User: The target is a helix-turn-helix domain protein from Clostridium.

Target sequence: MIKETRQEKRITQSKLARNLGISKGYLSKLEKHPSLCNPNVNLILKLSKELTVDPVKIFLYFIKEKKN

Starting antibody Fv: VH: QVQLVQSGAEVKKPGSSVKVSCKASGGDFDFYDYSWVRQAPGQGLEWMGRIFPYLGTTNYAQKFQGRVTITADKSTSTAYMELSSLRSEDTAVYYCARDLELDGGRLYLPLYWGQGTLVTVSS VL: DIQMTQSPSSVSASVGDRVTITCRASQGISNYLAWYQQTPGKAPKLLIYAASTLQSGVPSRFSGSGSGTDFTLTISSLQPEDFATYYCQQFNSDPLTFGPGTKVDIK

Expert: All structures and outcomes here are computed, and none has been confirmed by experiment.

User: Number each chain sequentially, with H: for heavy, L: for light and no prefix for the target. What do H:D33H and H:Y34F in CDR-H1 do?

Expert: Predicted affinity is lower, so the starting design remains the running best. Neither design settles into a reliable pose, leaving no contacts to explain the difference.

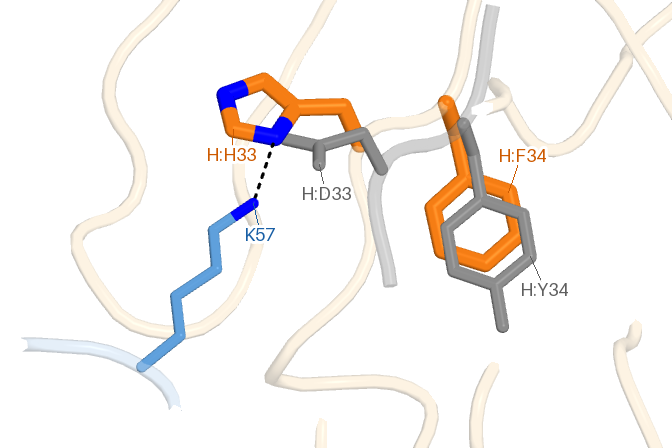
H:D33H and H:Y34F with target K57, showing old side chains in gray, new ones in orange and the target in blue. In every panel, a dashed line is a polar contact in that particular model; the text goes by what most predictions agree on, which may be fewer bonds.

User: What about H:Y32F with H:L107G in CDR-H3?

Expert: The pair is predicted to boost binding greatly and becomes the running best. A well-defined pose now emerges, with H:F32 resting against M1 and E4, while H:G107 makes no lasting contact. Shedding a hydroxyl may suit that packing, or glycine may free the loop, but their effects cannot be separated.

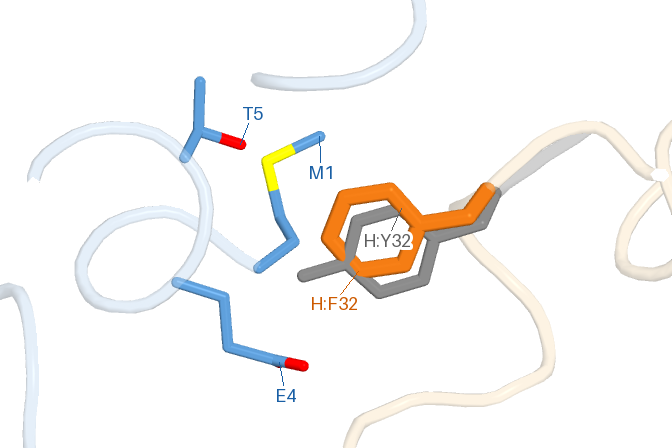
H:Y32F with target M1, E4 and T5.

User: And H:Y108D, also in CDR-H3?

Expert: This is a far poorer predicted binder. Tyrosine hydrogen-bonds to K57, whereas aspartate loses touch with the target, probably being too short despite its complementary charge. New hydrogen bonds from the H:E101 backbone to T52 and from L:S56 to R10 do not compensate.

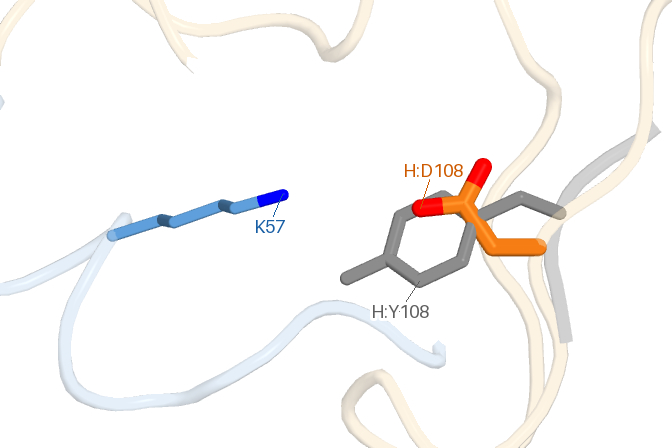
H:Y108D with target K57.

User: How does H:F31S fare?

Expert: It is predicted to diminish binding. The phenylalanine nestles against M1, L60, Y61 and K64, while serine keeps only M1 packing and a hydrogen bond to K64. H:D28 gains a salt bridge to K64 and H:F52 meets L60, yet this largely nonpolar patch seems to prefer the ring.

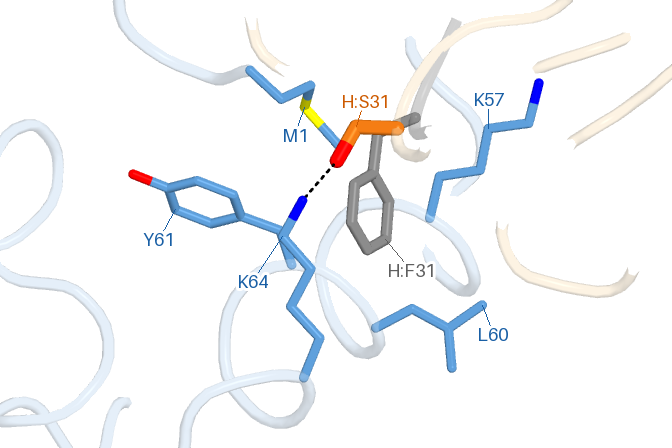
H:F31S with target M1, K57, L60, Y61 and K64.

User: What happens with H:F31R and H:G104N?

Expert: Predicted affinity is much lower, and the pose becomes uncertain. The replacements remove the ring from that patch and alter a glycine whose backbone hydrogen-bonds to the backbone of T52. Arginine might be repelled by K64, but either change could be responsible.

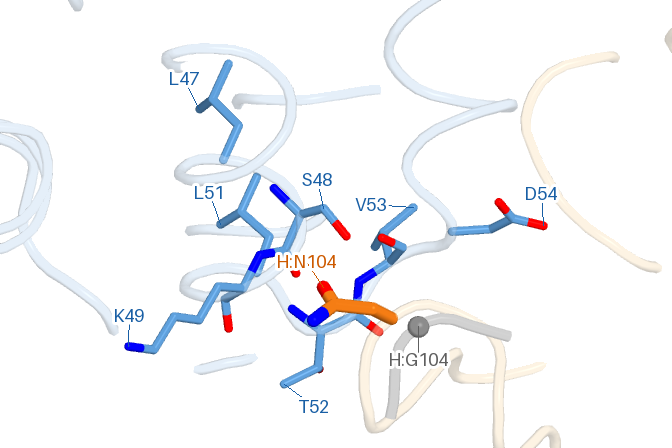
H:G104N, laid onto the earlier design's pose, with target L47, S48, K49 and L51 through D54.

User: And H:D33Q with H:D103Y?

Expert: The result is a poorer predicted binder. H:D33 forms a salt bridge with K57, which neutral glutamine only grazes. H:103 just brushes T52 before and after, so the missing charge is the likelier cause.

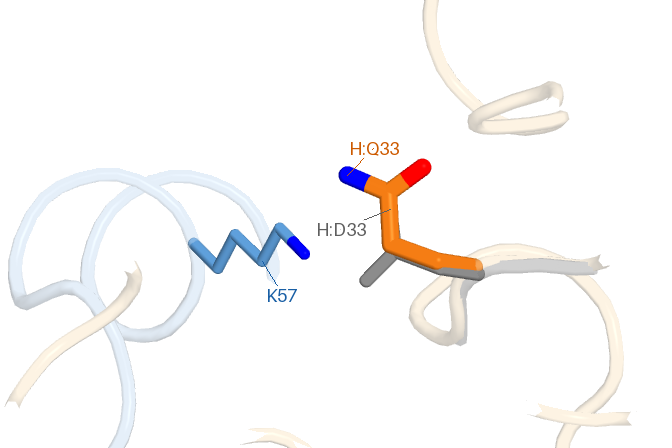
H:D33Q with target K57.

User: What does H:G27T do in CDR-H1?

Expert: Predicted affinity is higher, and this replacement joins the running best. Glycine hardly reaches E4, but threonine hydrogen-bonds to it. A short hydroxyl-bearing side chain appears well matched to this acidic helix residue.

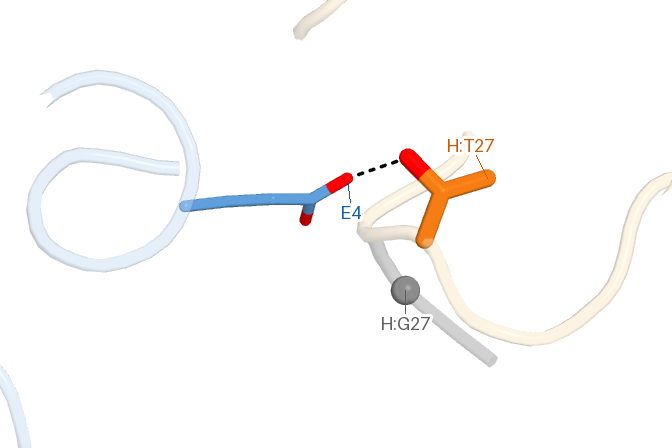
H:G27T with target E4.

User: How about H:E101I and H:G104V?

Expert: Together they are predicted to diminish binding sharply. H:E101 salt-bridges K57, packs against V53 and hydrogen-bonds to the D54 backbone, but isoleucine retains only the main-chain bond to K9. H:V104 trades glycine's backbone bond with T52 for packing along T52, V53 and D54, and H:Y108 releases K57. Nonpolar contact seems a poor substitute for this polar network.

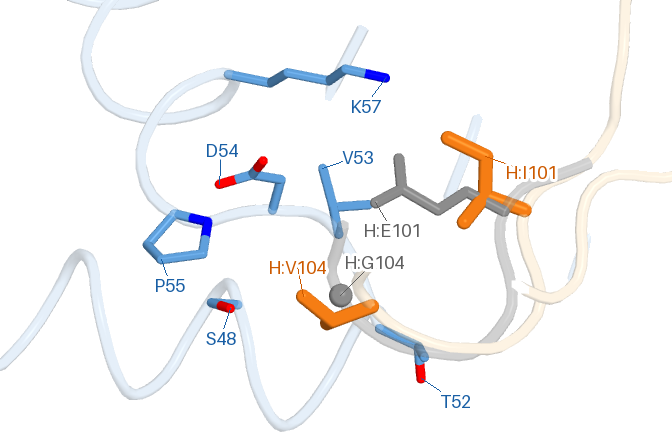
H:E101I and H:G104V with target S48, T52 through P55, and K57.

User: What follows from H:L102I with H:Y108N?

Expert: Predicted affinity is lower. H:102 stays at the fringe of K9 and T52, while asparagine loses tyrosine's hydrogen bond to K57. H:E101 also shifts from V53 and D54 toward T52 and K57. A shorter H:108 may again be costly, though this step does not isolate it.

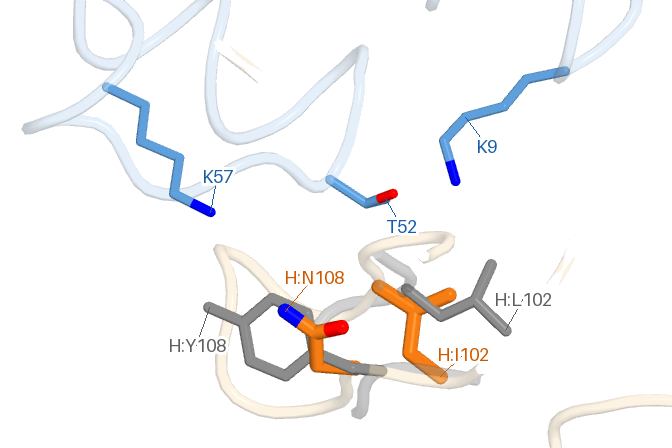
H:L102I and H:Y108N with target K9, T52 and K57.

User: And H:G26R with H:G104S?

Expert: Predicted affinity is about unchanged, so the running best stands. H:26 only skims E4, even as arginine. Serine preserves the backbone bond to T52 and adds a hydrogen bond to the S48 backbone. H:E101 gains a bond to T52 as H:Y108 loses its bond to K57, so gains and losses may cancel.

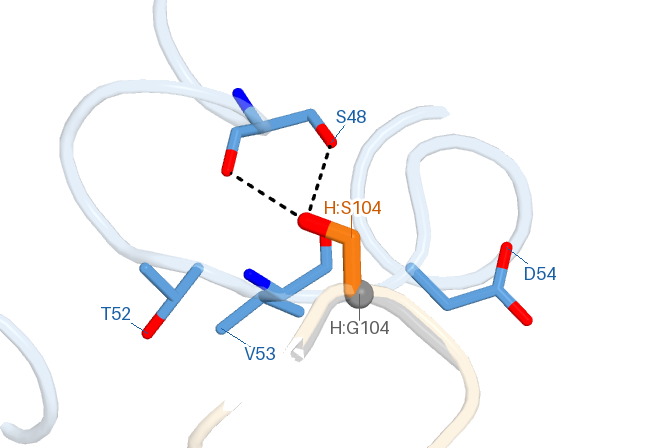
H:G104S with target S48, T52, V53 and D54.

User: What about H:T27Y with H:L111I?

Expert: They make a much poorer predicted binder. Tyrosine leans on E4 without threonine's hydrogen bond, and H:111 loses its faint contact with E8. The bonds from the H:D28 backbone to E4 and from H:Y108 to K57 vanish, and H:E101 sits near the like-charged D54. Both loops seem disturbed.

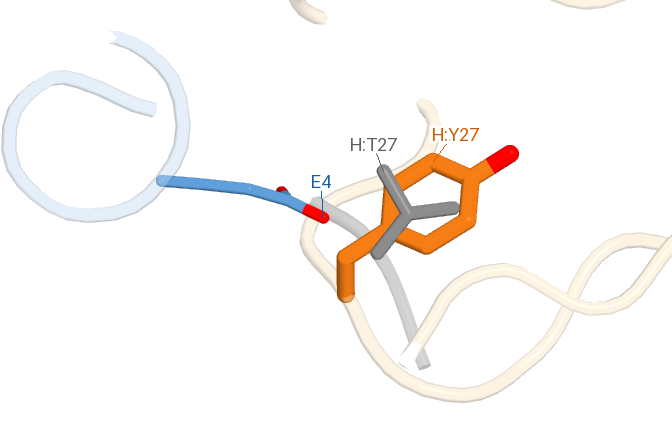
H:T27Y with target E4.

User: How do H:L102M and H:D103N fare?

Expert: They are predicted to boost binding, and both enter the running best. Where leucine only grazes K9 and T52, H:M102 makes a backbone hydrogen bond to T52, while H:103 remains peripheral. H:L100 now packs against K9, H:L111 against E8, and H:Y112 hydrogen-bonds to E8. The pair may seat CDR-H3 more snugly, though neither earns individual credit.

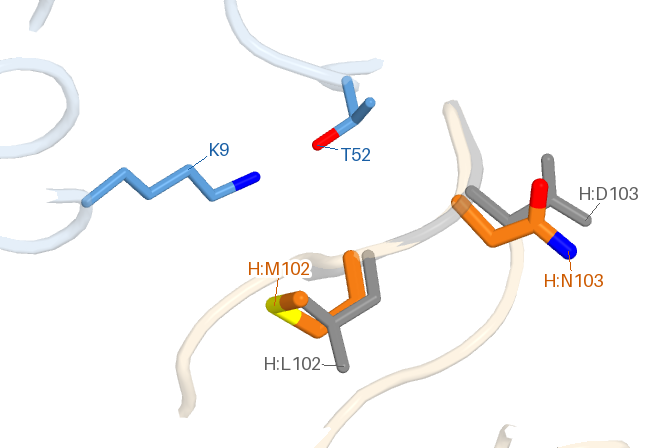
H:L102M and H:D103N with target K9 and T52.

User: And H:T27Y by itself?

Expert: Predicted affinity is lower. Threonine's hydrogen bond to E4 gives way to a glancing contact, and E4 also loses its bond to the H:D28 backbone and its salt bridge with H:R98. The ring is probably too bulky for this cluster.

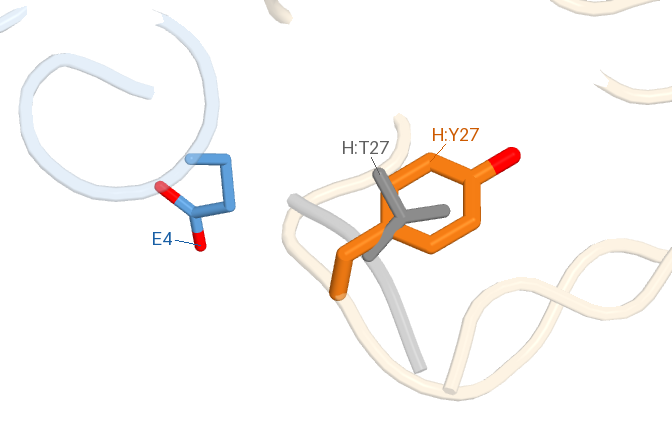
H:T27Y with target E4.

User: What does H:R98G do at the base of CDR-H3?

Expert: It is predicted to diminish binding severely. Arginine forms salt bridges with E4 and E8, a turn apart on a helix. Glycine contacts neither, and H:T27 loses its bond to E4 too. The long, positive side chain appears to anchor this acidic face.

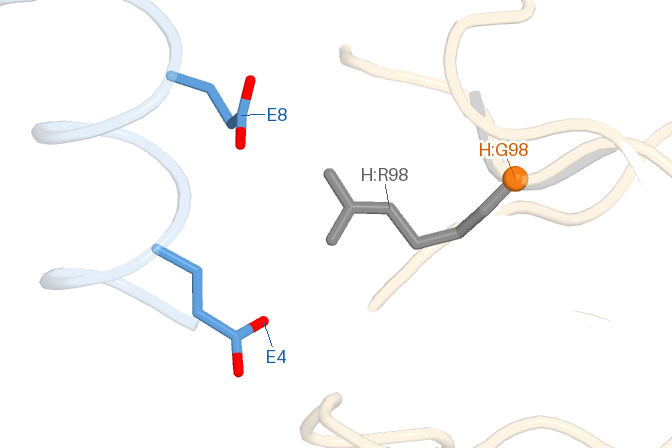
H:R98G with target E4 and E8.

User: What about H:T27H with H:D28S?

Expert: This variant is a poorer predicted binder. Histidine scarcely meets E4, forfeiting threonine's hydrogen bond. Serine keeps aspartate's bond to the M1 backbone, hydrogen-bonds to E4 and removes a like-charge pairing there. However, H:R98 loses E4 and H:Y112 loses its bond to E8, consistent with a ring at H:27 disrupting its surroundings.

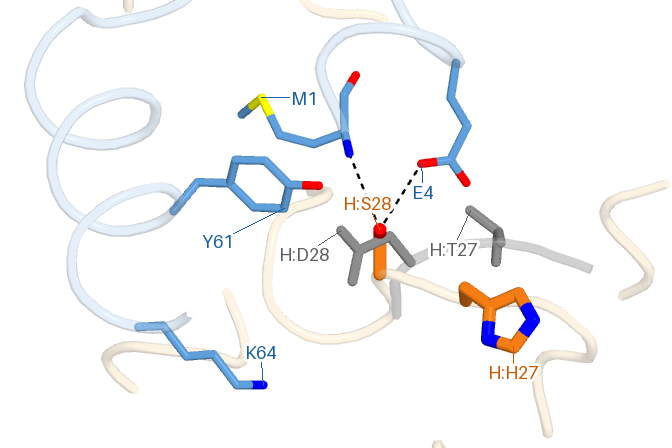
H:D28S and H:T27H with target M1, E4, Y61 and K64.

User: And H:D33N with H:L100E?

Expert: Predicted affinity is far lower, with no dependable pose. The pair removes the charge that bridges to K57 and the leucine lying against K9. Glutamate might also be repelled by E8, but without a pose that is conjecture.

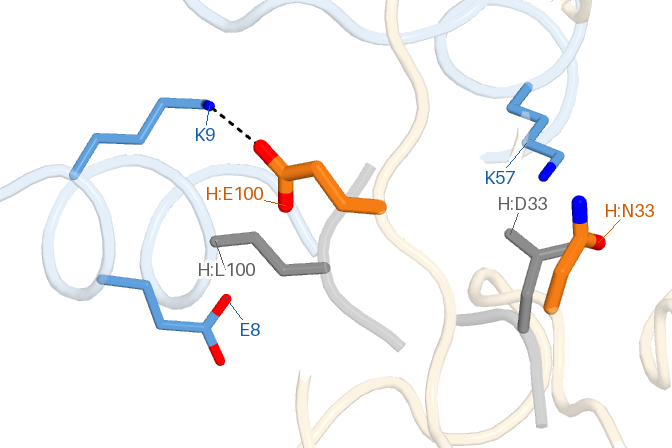
H:L100E and H:D33N with target E8, K9 and K57.

User: How do H:R98H and H:L100D fare?

Expert: They are predicted to diminish binding heavily. Histidine merely brushes E4, losing arginine's salt bridges. Aspartate swaps leucine's packing for a salt bridge with K9 but lies close to the negative E8. The bonds from H:M102 to T52 and H:Y108 to K57 also disappear. Losing arginine could account for much of the drop.

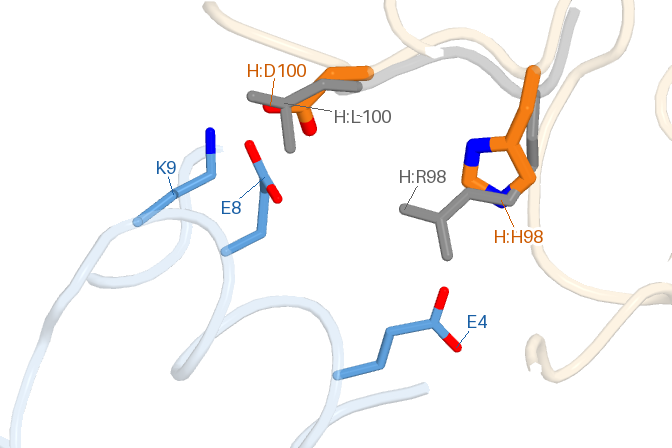
H:L100D and H:R98H with target E4, E8 and K9.

User: What does H:F31P do?

Expert: It gives a poorer predicted binder. Proline keeps contact with M1 but gives up L60, Y61 and K64, and new packing by H:F52 on L60 and H:L100 on E8 does not make up for it. As with serine, the side chain seems too small to span the patch.

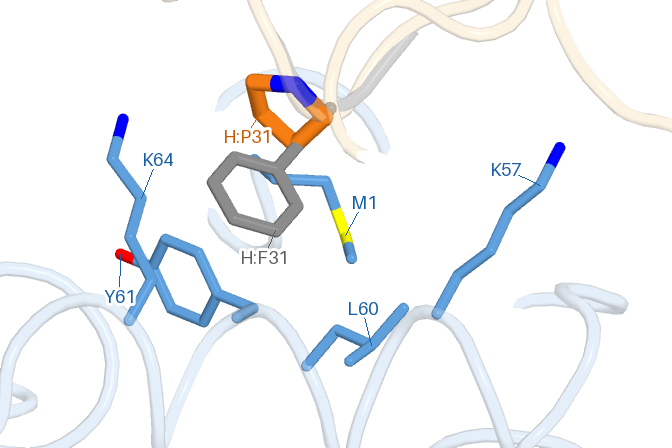
H:F31P with target M1, K57, L60, Y61 and K64.

User: Which design is best overall?

Expert: The one carrying H:G27T, H:Y32F, H:L102M, H:D103N and H:L107G. Its predicted affinity is far higher than the starting design's, and its interface is modelled with confidence.

Final sequence: VH: QVQLVQSGAEVKKPGSSVKVSCKASGTDFDFFDYSWVRQAPGQGLEWMGRIFPYLGTTNYAQKFQGRVTITADKSTSTAYMELSSLRSEDTAVYYCARDLEMNGGRGYLPLYWGQGTLVTVSS VL: DIQMTQSPSSVSASVGDRVTITCRASQGISNYLAWYQQTPGKAPKLLIYAASTLQSGVPSRFSGSGSGTDFTLTISSLQPEDFATYYCQQFNSDPLTFGPGTKVDIK

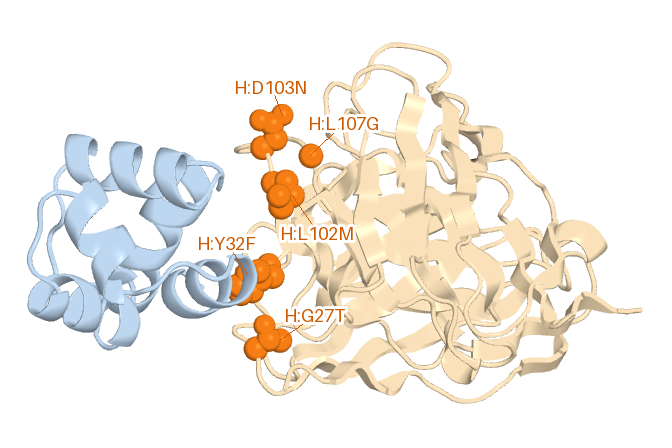
The whole final complex, with the target pale blue, the binder pale orange and side chains that differ from the start as orange spheres.

User: What does this target want from a binder?

Expert: The predictions favor complementary charges beside an aromatic contact. The acidic E4 and E8 suit arginine at H:98, supported by a small hydrogen-bonding threonine at H:27 and by H:Y112. K57 suits acids at H:33 and H:101, judging from paired replacements, along with tyrosine's reach at H:108.

The patch formed by M1, L60, Y61 and K64 favors phenylalanine at H:31, flanked by H:F32, H:Y54 and H:L55. The T52 loop takes backbone hydrogen bonds from H:M102 and H:104, where glycine or serine appears to fit. The light chain contributes little beyond a backbone bond from L:L54 to R10.

The predictions argue against rings at H:27, small residues at H:31, shorter side chains at H:108 and losing H:R98. Less certainly, since these changes come only in pairs, they disfavor neutralizing H:33 or H:101 and putting an acid at H:100.